The site on this bacterial HEPN domain-containing protein posed a mixed chemical problem: its mostly helical surface set aromatic and aliphatic side chains among charged and polar ones, so a binder had to cover the greasy parts without leaving the polar groups short of partners. The binder was a nanobody (VHH). Nothing was measured in a lab, and every structure and outcome here came from computational prediction.

Target: MISVAELDNIARARIEDAKVLLTAGRYDGATYLCGYAVEVALKARICRTLNWTEFPSTGNEFQAYRSFQTHELDVLLRLSGQEARTKQNYFSLWNAVAIWKVESRYNVVGTVQQPDATAMIQAAEELVAVL

Starting nanobody: EVQLVESGGRLVRTGGSLRLSCAASGFTVSDASMGWFRQAPGKEREVVAAIYHYDGSIWHADSVKGRFTISRDNAKNTVYLQMNSLKPEDTAVYYCAAYARRFGSTLRKLYWGQGTQVTVSS

Structure prediction before any mutation:
């Protein structure tokens, strides 16, 4: 189990990690990490919506919560109860991050270019602040 | 240069139907997230329907679900909003929006049309 406070700390840390990588010209890694920041922020929101103090973190802990065991941002957004609000109020932010898949860790090096990385990290930071 | 041109807004009676069109130029609608927003007097702009670039999925707001249908015609580079069972509460300016890459750019941005007025009379 991971506490809500730790999930918040992780989301912020992944945004800061992404900014460091962006400055260093490491765009693939930057966008990979900022996608995880959004995922973790959504998990913290799920906990707040359900009045949970902690989120499952192991296979055994997920046995009663299989729908919560996912990296799919659209699924996590629906589970968070924030889908309508996010899509209505933060349309462009959501569209900038929602392409992220956990499989991007296998992308060919150099796939992501600076303009896309900059836009995604900015959107991810803004979105994390309002989720 | 990106342009979004809405058309089809008019006065209709309660229970009536209307189809809005949004002709796009300067980008390809199938590569964009396309949305219909509306703004009633004194209210904030809200999205009523969208098609998302990242998976082609469609979303409708609860207030219009079952009554409004978003669609696109890729050959015409046009997006539609079919509005059925119209209510006075649907009275608003309807805007087409695109989260799109313009031709010659790799970066997506948000673009807006001028809006088209829909008025539903009781």

Numbering is sequential along each chain, with no antibody scheme. At the start, the nanobody's CDR2 reached target residues from Asp74 to Ile99, while CDR1, CDR3 and part of the framework gathered around the target's Gln88, Phe91 and Asn95. Each round began from the working design, the best one up to that point.

Round 1 tried S33M+Y54N, and predicted binding was far weaker. Ser33 in CDR1 had rested against target Phe91 and hydrogen-bonded to Asn95. Tyr54 in CDR2 had hydrogen-bonded to target Asp74 and Trp94 while lying against Ala98 and Ile99. The variant could not be placed reliably, and the two edits' effects could not be separated.

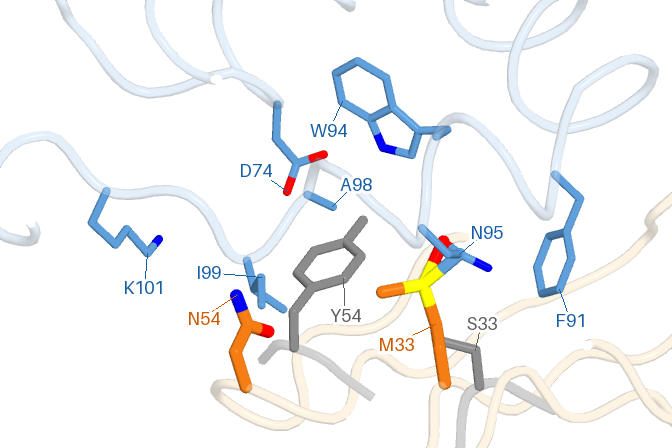
S33M+Y54N near target Asp74, Phe91, Trp94 and Asn95, with old side chains gray, new ones orange and target residues blue. Throughout, dashed lines are the polar contacts of just the one model drawn; some don't hold up in repeat predictions, and the text doesn't count them.

Round 2, G56N+F103P, gave a predicted gain and became the working design. Neither position 56 in CDR2 nor 103 in CDR3 touched the target consistently, before or after, and binder Ala50 lost its packing against target Phe91. The contacts did not explain the gain.

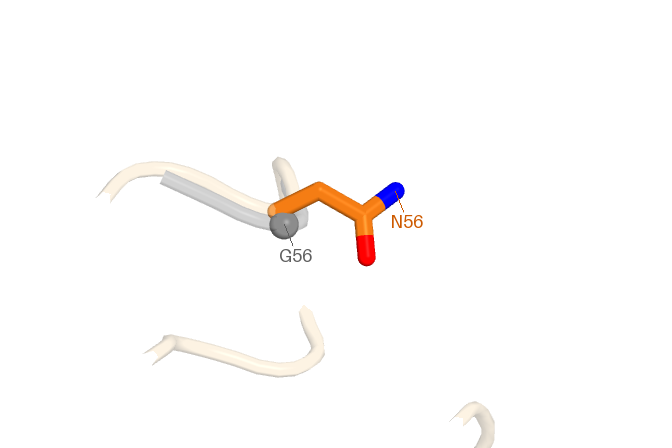
G56N, with no target residue near enough to draw.

In round 3, Y54M alone sent computed binding sharply down, leaving no dependable binding mode. Methionine could in principle cover target Ala98 and Ile99, but it lacks the ring and hydroxyl of tyrosine. Hydrophobicity alone was apparently too little for a position that had also bonded to target Asp74 and Trp94.

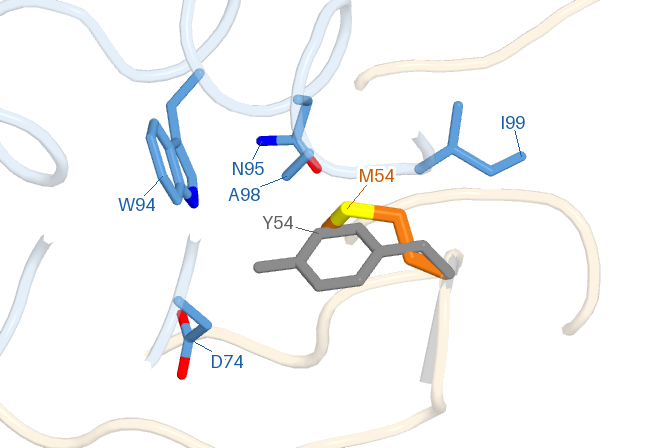
Y54M beside target Asp74, Trp94, Ala98 and Ile99.

G35R, in round 4, was strongly disfavored by the calculation. Gly35 in CDR1 had only grazed target Phe91, and with arginine there the complex became uncertain. A long, charged side chain probably found neither room nor a partner beside that aromatic ring.

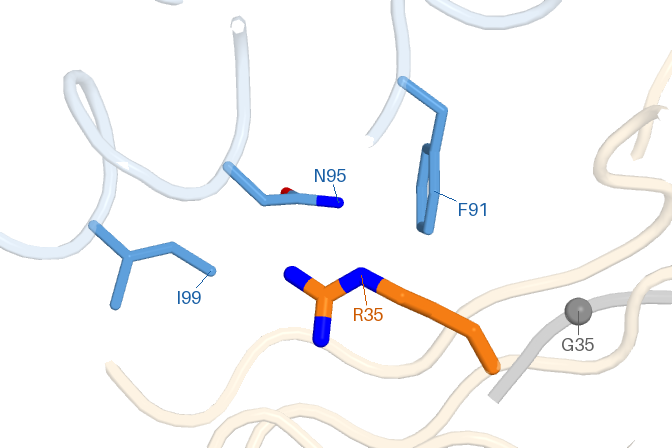
G35R with target Phe91, Asn95 and Ile99.

Round 5 combined S33Y+Y52N for a large predicted loss. Binder Ser33 had bonded to target Asn95, and Tyr52 in CDR2 had lain across target Lys87, Phe91 and Asn95. No trustworthy placement emerged. Crowding at 33, the loss of a broad ring at 52, or both could have been responsible.

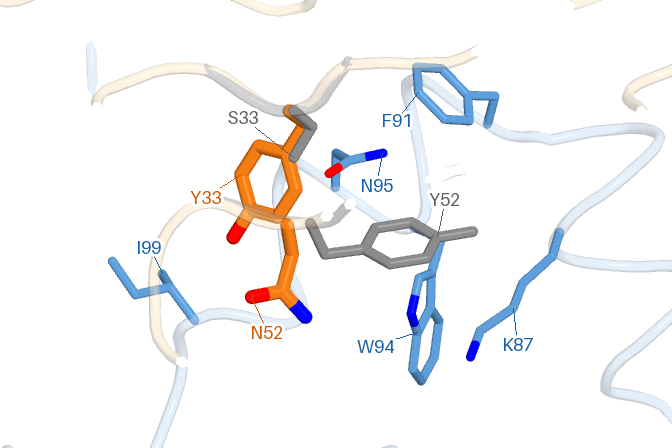
S33Y+Y52N laid onto the earlier design's pose, near target Lys87, Phe91 and Asn95.

With P103L+R108Y in round 6, predicted binding stayed about level. Neither CDR3 position held a lasting target contact in either form. Binder Trp59 picked up packing against target Glu83 with no evident benefit, and the edits were not kept.

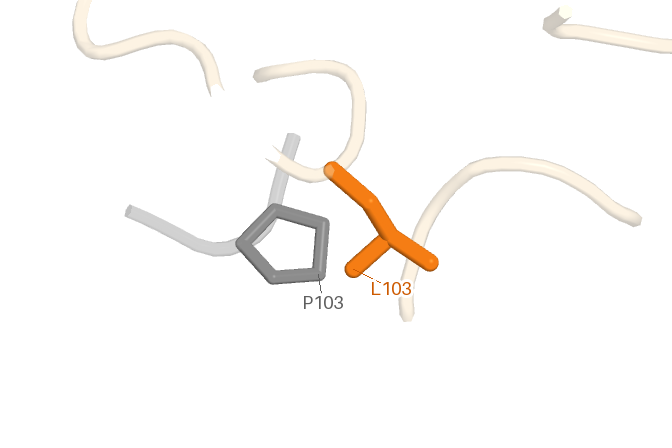
P103L, with no target residue within drawing range.

Round 7, D55S+P103L, made essentially no difference to computed binding and was also set aside. Asp55 in CDR2 had put a negative charge close to target Asp74. Serine removed that charge but hardly reached the aspartate, suggesting that relief of the repulsion was not enough, at least alongside P103L.

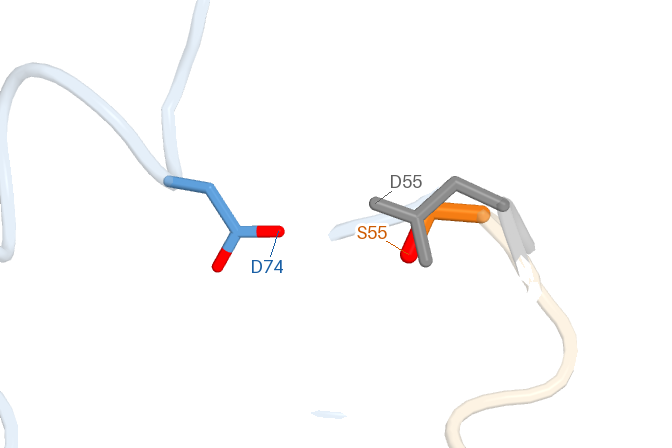
D55S opposite target Asp74.

Round 8 paired G35D+Y54M, which was computed to be very unfavorable. The pair put a carboxylate where binder Gly35 had skimmed target Phe91 and again removed the tyrosine that bonded to target Asp74 and Trp94. The variant had no reliable pose. Since Y54M had done as much alone, this said little about aspartate at 35.

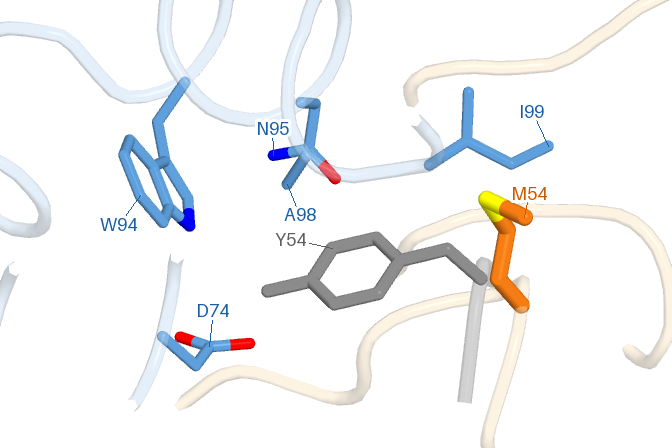
Y54M laid onto the earlier design's pose, among target Asp74, Trp94, Ala98 and Ile99.

Round 9 tested S33H by itself, and predicted binding was much weaker. Binder Ser33 had offered a small hydroxyl to target Asn95, whereas the histidine variant could not be positioned with confidence. Histidine can hydrogen-bond too, so the likely trouble was its bulk or geometry.

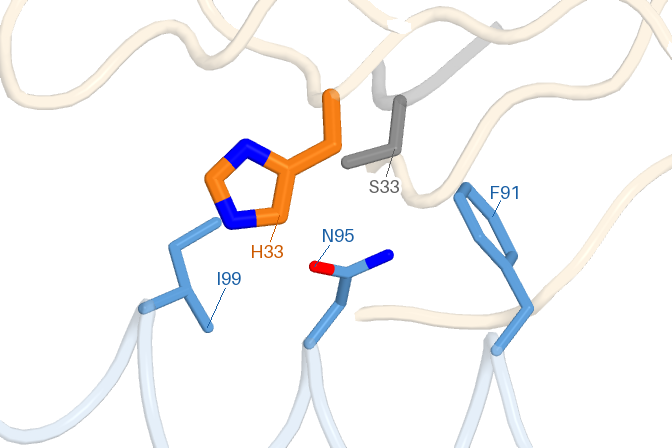
S33H next to target Phe91, Asn95 and Ile99.

In round 10, D55N was favored by the calculation and joined the working design. Where binder Asp55 had faced a like charge, Asn55 hydrogen-bonded to target Asp74, and binder Trp59 gained packing on target Glu83. Asparagine keeps roughly the reach of aspartate but is neutral and can donate a hydrogen bond. That would explain why it helped when the shorter serine had not.

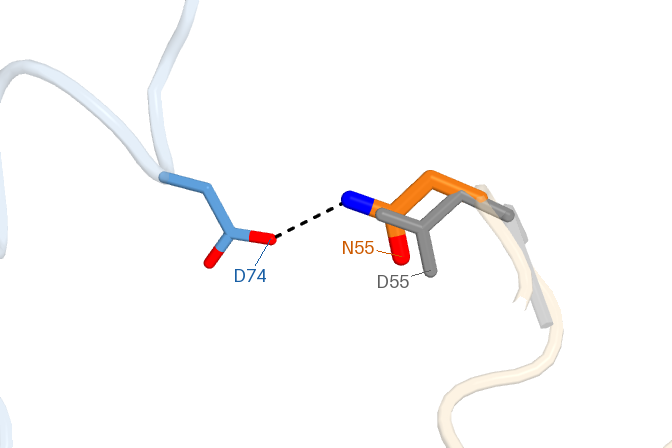
D55N opposite target Asp74.

Round 11 brought H53Y+S105T, and computed binding went up, so both edits were carried forward. Tyr53 in CDR2 leaned on target Ile99, as histidine had, while position 105 in CDR3 made no consistent contact either way. The larger ring may have covered the isoleucine better, but neither edit was tested alone.

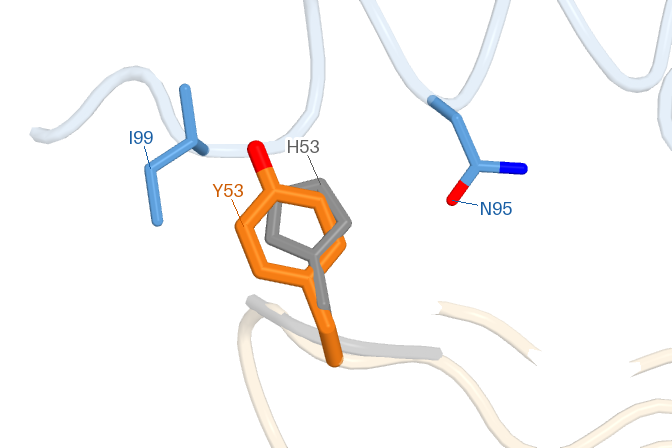
H53Y with target Asn95 and Ile99.

A large predicted loss followed Y54I+W59T in round 12. Binder Ile54 still touched target Ala98 and Ile99 but gave up the hydrogen bonds to Asp74 and Trp94. Trp59 in CDR2 had spanned target Glu83, Ala84, Lys87 and Gln88, of which threonine reached only Lys87. The missing polar bonds and the shrunken surface plausibly both contributed.

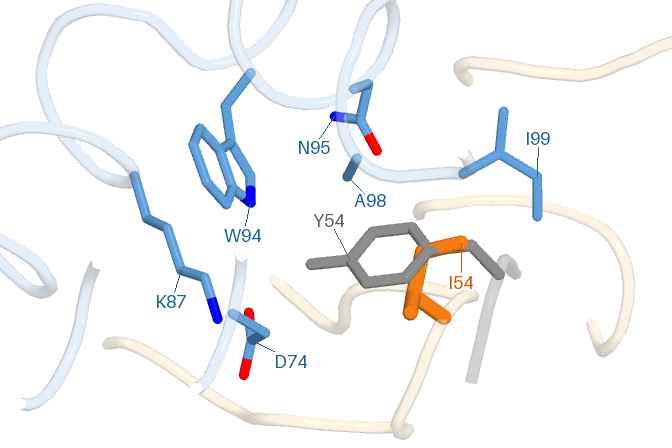
Y54I among target Asp74, Trp94, Ala98 and Ile99.

Round 13, Y53P+N55S, was computed to be strongly unfavorable. Binder Pro53 no longer held against target Ile99, and Ser55 only brushed target Asp74. Nearby, binder Tyr54 lost its grip on Asp74 and Tyr52 came off target Phe91, hinting that CDR2 had been distorted, perhaps by the proline. A new salt bridge from binder Arg101 to target Asp116 and packing of binder Ser33 on target Asn95 did not compensate.

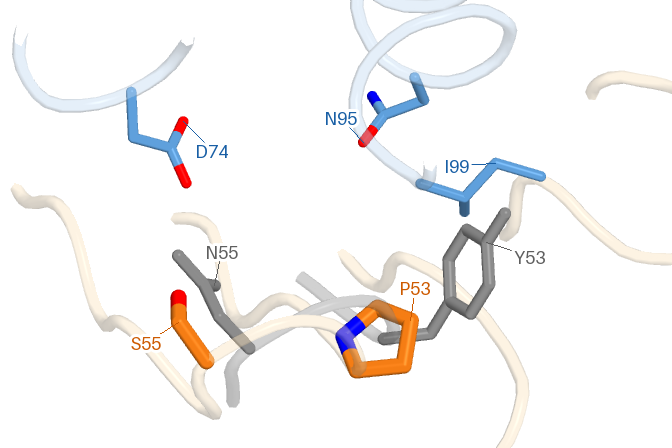
Y53P+N55S near target Asp74, Asn95 and Ile99.

After S33G+Y99S in round 14, computed binding fell steeply. Binder Gly33 had no hydroxyl for target Asn95. In CDR3, Tyr99 had covered target Asn95 and Ala96, whereas Ser99 sat against Phe91, Ser92 and Asn95. The nanobody shifted, gaining contacts with target Glu83, Gln88 and Pro115, but its Tyr54 lost the bond to target Trp94. The smaller side chains may have let it settle into a poorer position.

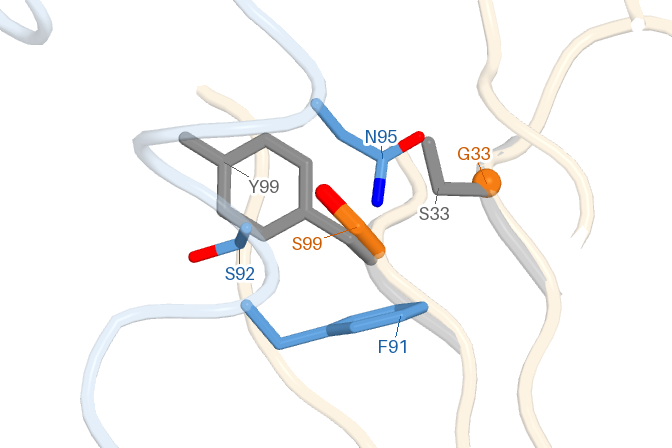
S33G+Y99S with the old binder laid onto the new pose, near target Phe91, Ser92 and Asn95.

Round 15 tried A50L+Y54H, which the calculation heavily disfavored. Leu50 in CDR2 pressed against target Lys87 and Phe91, where alanine had scarcely reached Phe91. Binder His54 stayed on target Ala98 and Ile99 and bonded to the Ala98 backbone, but no longer to Asp74 or Trp94. Binder Asn55 also lost its bond to Asp74, and Tyr52 traded target Phe91 for new contacts with Lys87 and Trp94. The broken network around Asp74 probably outweighed the additions, though neither edit was isolated.

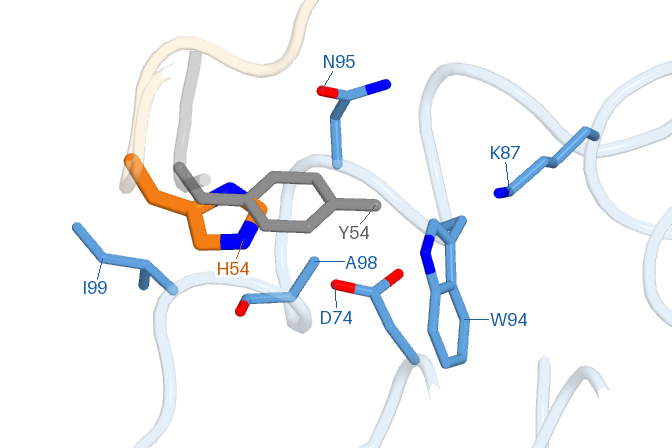
Y54H beside target Asp74, Trp94, Ala98 and Ile99.

The best design overall was the one from round 11, carrying H53Y+D55N+G56N+F103P+S105T, and its predicted binding was far stronger than that of the start. Its confidently modelled interface also included CDR3 contacts absent at the outset, with Thr106 bonded to target Asp116 and Leu107 against target Pro115.

Final nanobody: EVQLVESGGRLVRTGGSLRLSCAASGFTVSDASMGWFRQAPGKEREVVAAIYYYNNSIWHADSVKGRFTISRDNAKNTVYLQMNSLKPEDTAVYYCAAYARRPGTTLRKLYWGQGTQVTVSS

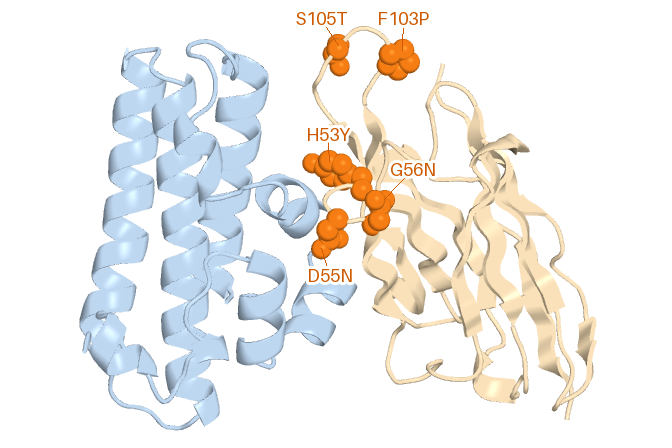
The whole final complex, with the target pale blue, the binder pale orange and side chains that differ from the start as orange spheres.

The predictions favored a binder anchored through CDR2. They preferred tyrosine at 54, which could bond to target Asp74 and Trp94 while covering Ala98 and Ile99, and at 55 a neutral donor long enough to reach Asp74, as asparagine was. Broad aromatics surrounded these, with binder Tyr52 over target Lys87, Phe91 and Asn95, Tyr53 on target Ile99, and Trp59 along the target helix from Glu83 to Gln88. The binder's small Ser33 hydroxyl and Tyr99 ring met target Asn95, while its hydrophobic Phe37, Val47 and Leu110 flanked target Phe91.

The predictions argued against bulk at binder position 33, a large charged residue in place of Gly35, an acid facing target Asp74, and every replacement tried for Tyr54. Proline at 53 and smaller side chains at 52, 59 or 99 also looked risky, although that evidence came only from paired edits.